# Changing a minibinder against a GNAT family acetyltransferase

The target is an acetyltransferase (GNAT) family protein from Bacteroidota.

Target sequence: MPNKVLAPQSFIYKVNPDLGELDWNHICELFASVNWRTRTAEELKKAFSTGSWKIFVYKDDQLIGFGRTIDDGRYYAMLGDVIVDPDFQGQGLGKEIVNRLNALLQDYHFVTLTAAPGKGDFYTSLGWKKQTTAYIWPQGPKQLRQHTAEG

Starting binder, 77 residues: ESEEEKIDKIVKEMAKEIIEELKKKYKDFDEIKPSKIKRKKRKINGKEYRVRSLTIKFRRRKDKRLIEIPIDFPIEN

The site follows the target's N-terminal loop into a strand, Q9 to V15, with the target's helical residue R100 nearby. The binder's fourth strand pairs with this stretch through backbone hydrogen bonds, while its first helix covers target N3, V5 and P8.

All structures and binding outcomes here are computed, not measured. Each design alters the running best, initially the starting binder, and changes always name binder residues.

## 1. P74→L

With P74→L, the binder is predicted to grip the target far worse. The proline, late in the fourth strand, rests against target L6 and shares a backbone hydrogen bond with it. Its rigid ring may help shape this stretch, but the variant cannot be placed reliably, so the cause is uncertain.

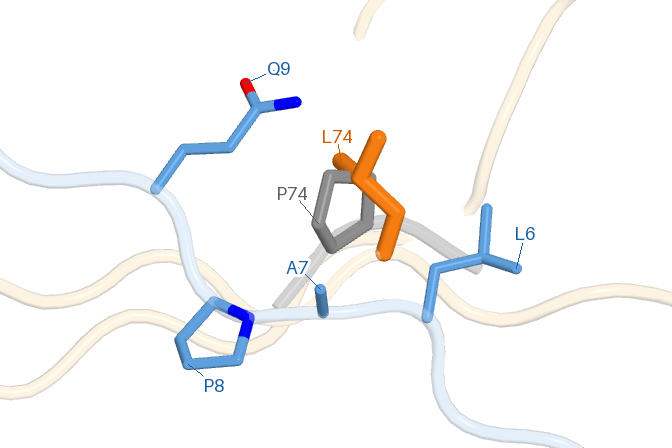
P74→L beside target L6, A7, P8 and Q9, with the old side chain gray, the new one orange and target residues blue. These views use one predicted model apiece and draw its polar contacts as dashes; the text follows the consensus of the predictions, so the two can differ.

## 2. Y26→N

For predicted binding, Y26→N is very harmful. This loop tyrosine only grazes target I12 and K14, yet no dependable complex emerges with asparagine. Such light contacts do not explain the loss; perhaps the ring supports the binder's own fold.

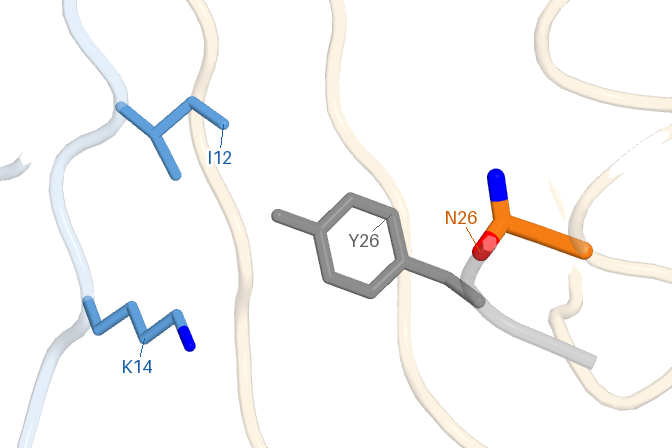
Y26→N near target I12 and K14.

## 3. I69→V + P74→D

The I69→V + P74→D variant's computed affinity probably sinks far below the running best. The original strand residues lie against target I12 and L6, respectively, and the variant's placement is uncertain. Valine offers less nonpolar surface and aspartate brings charge toward a leucine, so either could contribute.

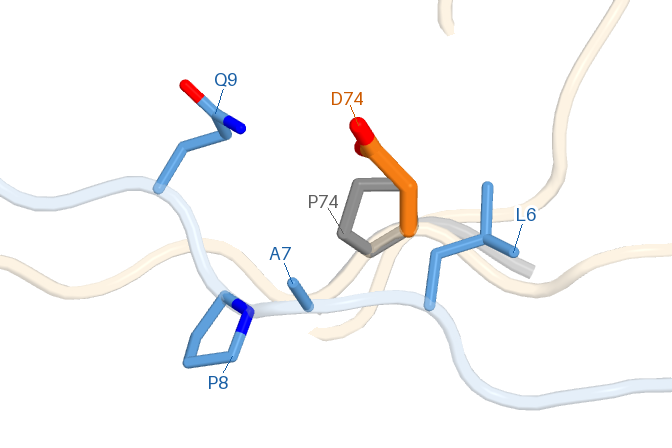
P74→D, with the variant laid onto the earlier design's pose, beside target L6 to Q9.

## 4. I71→K

Per the model, I71→K probably lowers affinity sharply. The isoleucine sits mid-strand against target S10. A long, charged lysine may be hard to accommodate there, though there is no trustworthy bound structure to confirm it.

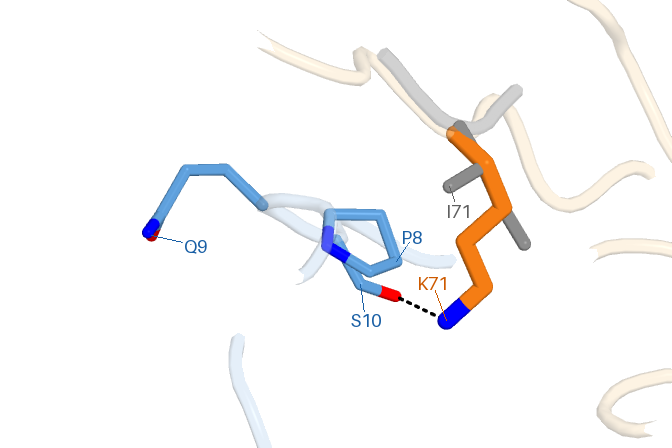
I71→K beside target P8, Q9 and S10.

## 5. Y26→F + R42→P + F73→M

With Y26→F + R42→P + F73→M, the modelled grip is far weaker. Binder F73 originally nestles against target V5 and P8, while Y26 and R42 hardly reach the target. The variant has no convincing placement. Losing the ring at 73, losing the hydroxyl at 26 or putting proline into the second strand could each be responsible.

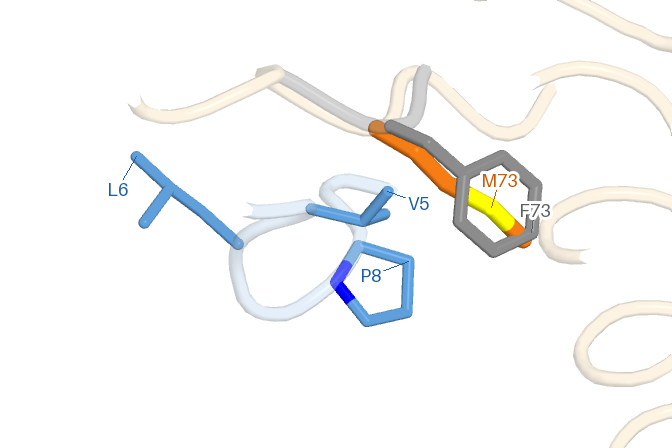
F73→M, with the variant laid onto the earlier design's pose, near target V5, L6 and P8.

## 6. P70→L

For predicted binding, P70→L is highly beneficial, and this design becomes the running best. The proline touches target Y13 and R100 but has no backbone NH to donate. Leucine forms a backbone hydrogen bond with target F11 and lies against target Y13 and E96. Filling this gap in the strand pairing, together with the new packing, likely outweighs the loss of binder R60's salt bridge to target E21.

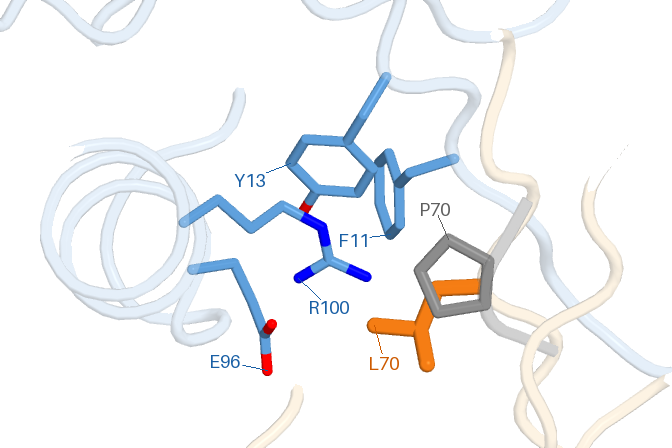
P70→L among target F11, Y13, E96 and R100.

## 7. I7→F + K43→R

The I7→F + K43→R variant's predicted affinity probably stays level with the running best, and neither change is kept. In the helix, phenylalanine extends position 7's reach from target N3 to K4 and V5 as well. Position 43 still only brushes target G90 and Q91. More contact need not mean a better design.

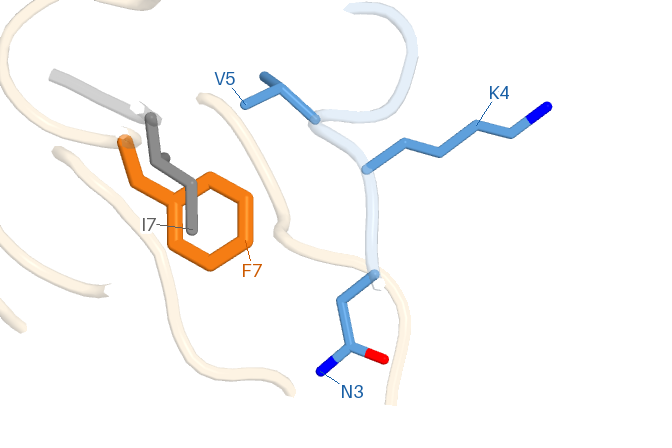
I7→F beside target N3, K4 and V5.

## 8. K43→R + L66→I

Per the model, K43→R + L66→I probably does not alter affinity, so the running best stands. Isoleucine preserves leucine's backbone pairing and side-chain contact with target V15, and arginine remains peripheral. Both swaps conserve the chemistry, which plausibly explains the tie.

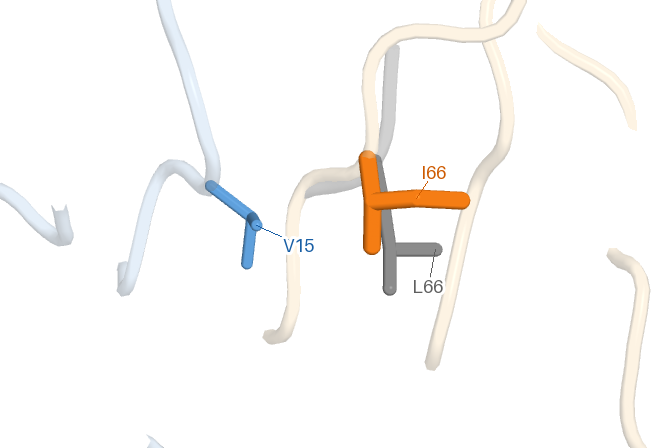
L66→I beside target V15.

## 9. E21→K + I71→T + D72→S

With E21→K + I71→T + D72→S, the binder is expected to grip better, and all three changes carry forward. Where isoleucine only skims target P8 to S10 in the preceding best, threonine hydrogen-bonds to target S10. Serine keeps the backbone bond to target Q9, and helix position 21 has no persistent contact before or after.

Elsewhere, binder R50 bonds to target N3 and binder R60 forms a salt bridge with target D18, although binder D63 also approaches that like-charged aspartate. Threonine suits both a strand and a serine neighbour, but this design alone cannot assign credit.

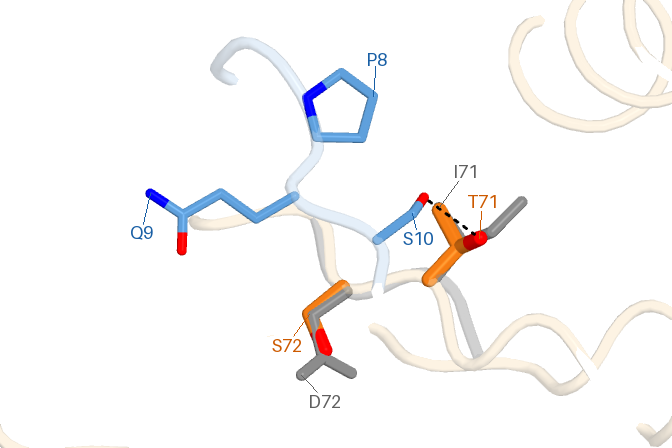
I71→T + D72→S along target P8, Q9 and S10.

## 10. L66→E

For predicted binding, L66→E is harmful. Glutamate retains the backbone pairing and contact with target V15, but a carboxylate is probably a poor partner for that nonpolar side chain. Nearby, binder R65 loses its hydrogen bond to target N16, and binder R60 its bridge to target D18.

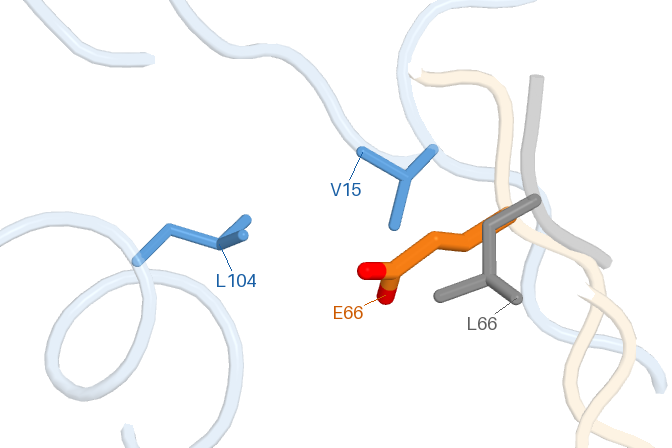
L66→E near target V15 and L104.

## 11. T71→I

The T71→I variant's modelled affinity probably falls below the running best. Restoring isoleucine removes the hydrogen bond to target S10 and leaves only glancing contact; salt bridges to target D18 also disappear. This reversal isolates one change from design 9 and supports a real contribution from threonine, likely through its hydroxyl.

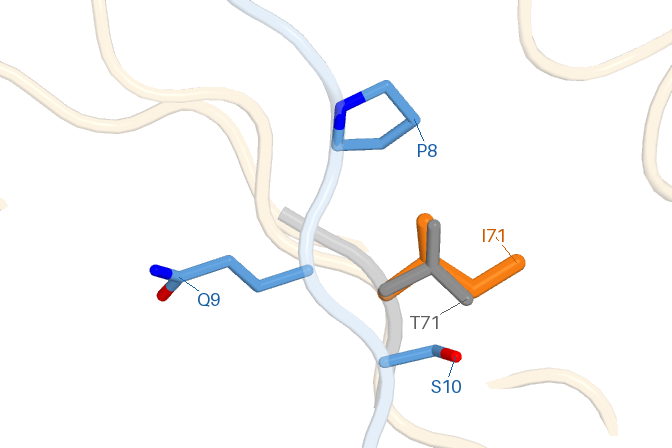
T71→I beside target P8, Q9 and S10.

## 12. I7→Q + I67→L

Per the model, I7→Q + I67→L probably lowers affinity. Glutamine trades packing against target N3 for a bond to its backbone and contact with target V5. Leucine reaches target I12 as well as K14. However, binder L66 and E68 lose their packing against target V15 and R100, suggesting that local gains come at the expense of neighbouring fit.

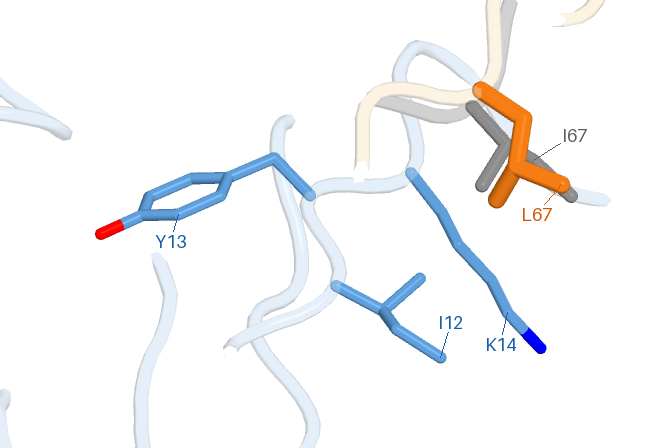
I67→L beside target I12, Y13 and K14.

## 13. L70→Y

With L70→Y, the predicted grip weakens. Tyrosine keeps the backbone bond to target F11 and contact with target Y13, but no longer meets target E96, and salt bridges to target D18 are lost. The side chain therefore seems to matter too, with leucine fitting better than a bulky ring.

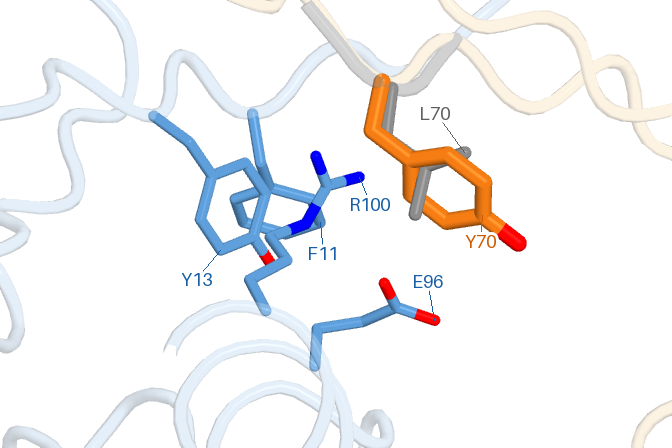
L70→Y among target F11, Y13, E96 and R100.

## 14. I67→A + E68→F + N77→Q

For computed binding, I67→A + E68→F + N77→Q is inconsequential, and the changes are not kept. Alanine still touches target K14. Phenylalanine gives up the salt bridge to target R100 but stays against it, keeps the backbone bond to target Y13 and adds contact with target V15. The binder's last residue loses only faint contacts. New nonpolar packing may offset the lost charge pair.

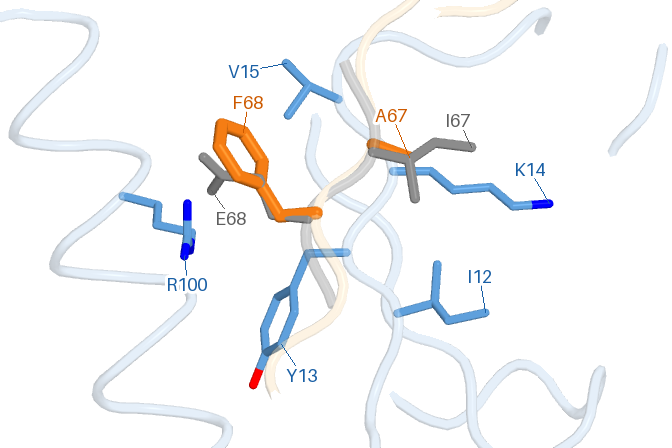
I67→A + E68→F beside target I12 to V15 and R100.

## 15. E3→L + M14→R

The E3→L + M14→R variant's predicted affinity probably rises above the running best, and both helix changes carry forward. Leucine stays against target N3 without glutamate's hydrogen bond. Arginine replaces methionine's packing against target V5 with a bond to that residue's backbone, and binder E76 gains a hold on target M1. Better anchoring of the target's N-terminal loop may explain the gain, though neither change is tested alone.

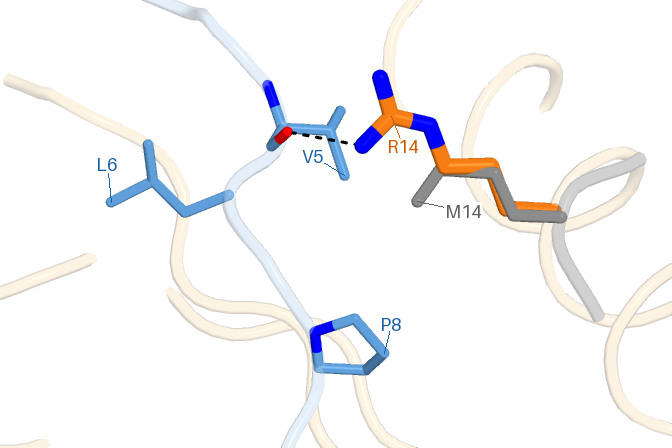
M14→R near target V5, L6 and P8.

## 16. L66→E

Per the model, L66→E probably lowers affinity in this new background too. Contacts with target V15 again persist, but this time binder I67 loses its packing against target K14. The same outcome with different losses nearby strengthens the inference that position 66 prefers a nonpolar side chain.

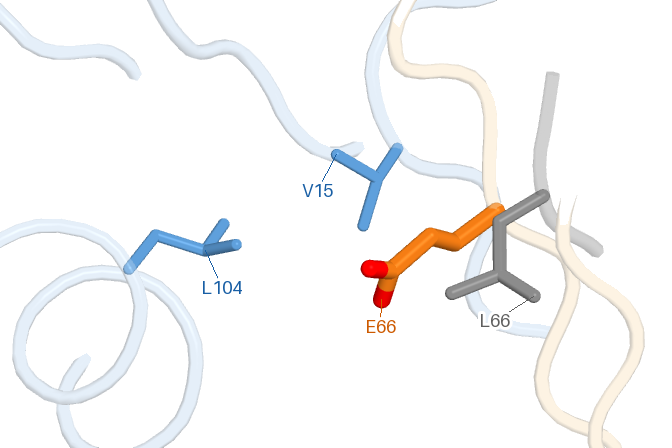
L66→E beside target V15 and L104.

## 17. R14→Y + R50→T

With R14→Y + R50→T, the binder is predicted to hold the target less well. Tyrosine lies against target V5 without arginine's bond to the backbone, and the shorter threonine in the third strand no longer bonds to target N3. Binder E76 also loses bonds to target M1 and N3. A thinner hydrogen-bond network is a likely cause, with each change's share unknown.

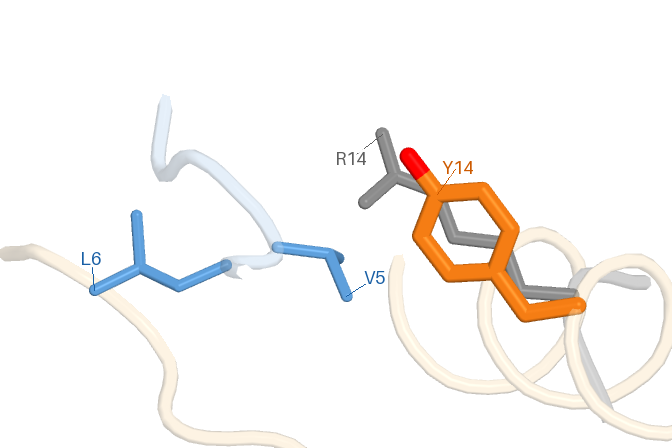
R14→Y beside target V5 and L6.

## 18. L66→E + P74→L

For predicted binding, L66→E + P74→L is harmful. Both positions keep their contacts, with target V15 and L6 respectively, but binder R50 and E76 lose hydrogen bonds to target N3 and M1. L66→E is unfavorable alone, so the cost of P74→L is unclear. Unlike in design 1, the complex remains well defined, perhaps because the rest of the interface now supports it.

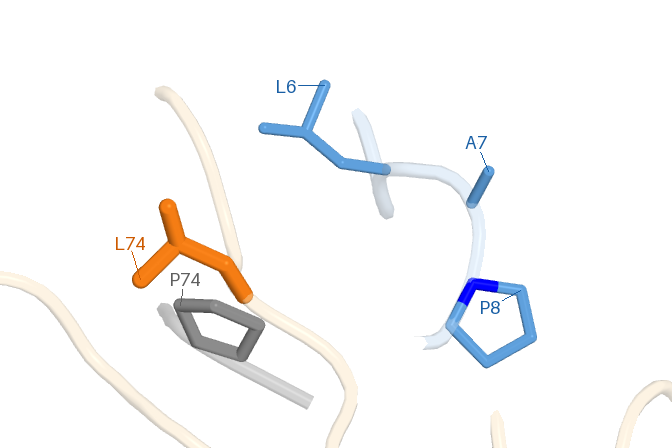
P74→L beside target L6, A7 and P8.

## What this target wants from a binder

The overall best is design 15, predicted to bind far better than the start. It carries E3→L + M14→R + E21→K + P70→L + I71→T + D72→S.

Final sequence: ESLEEKIDKIVKERAKEIIEKLKKKYKDFDEIKPSKIKRKKRKINGKEYRVRSLTIKFRRRKDKRLIEILTSFPIEN

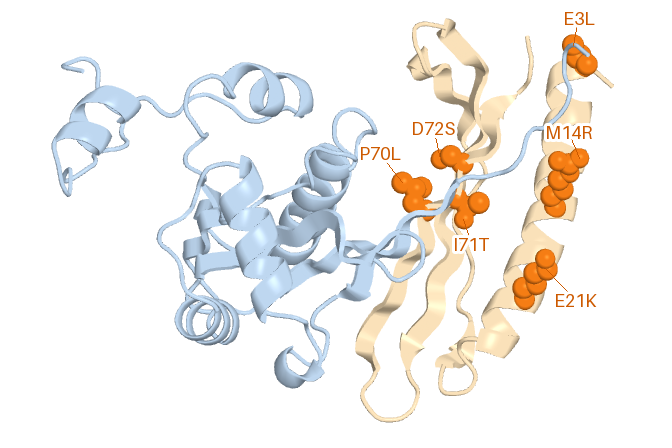
The final complex, with the target pale blue, the binder pale orange and side chains that differ from the start as orange spheres.

The predictions favor continuous backbone pairing, with binder positions 66, 68, 70, 72 and 74 meeting target V15, Y13, F11, Q9 and L6. Along this binder strand, they favor leucine at 70, threonine at 71 opposite target S10, and leucine or isoleucine at 66. Position 68 appears to accept glutamate or phenylalanine against target R100. Binder F73, P74 and Y26 are best retained.

Around the target's N-terminal loop, the predictions favor nonpolar helix residues covering target V5 and P8, supported by hydrogen bonds from binder R14, R50 and E76, although the evidence for these comes from contacts and combined changes.

They argue against proline or tyrosine at binder position 70, lysine or isoleucine at 71, glutamate at 66 and asparagine at 26. Replacing P74 is risky, as is removing the arginines at 14 and 50 together.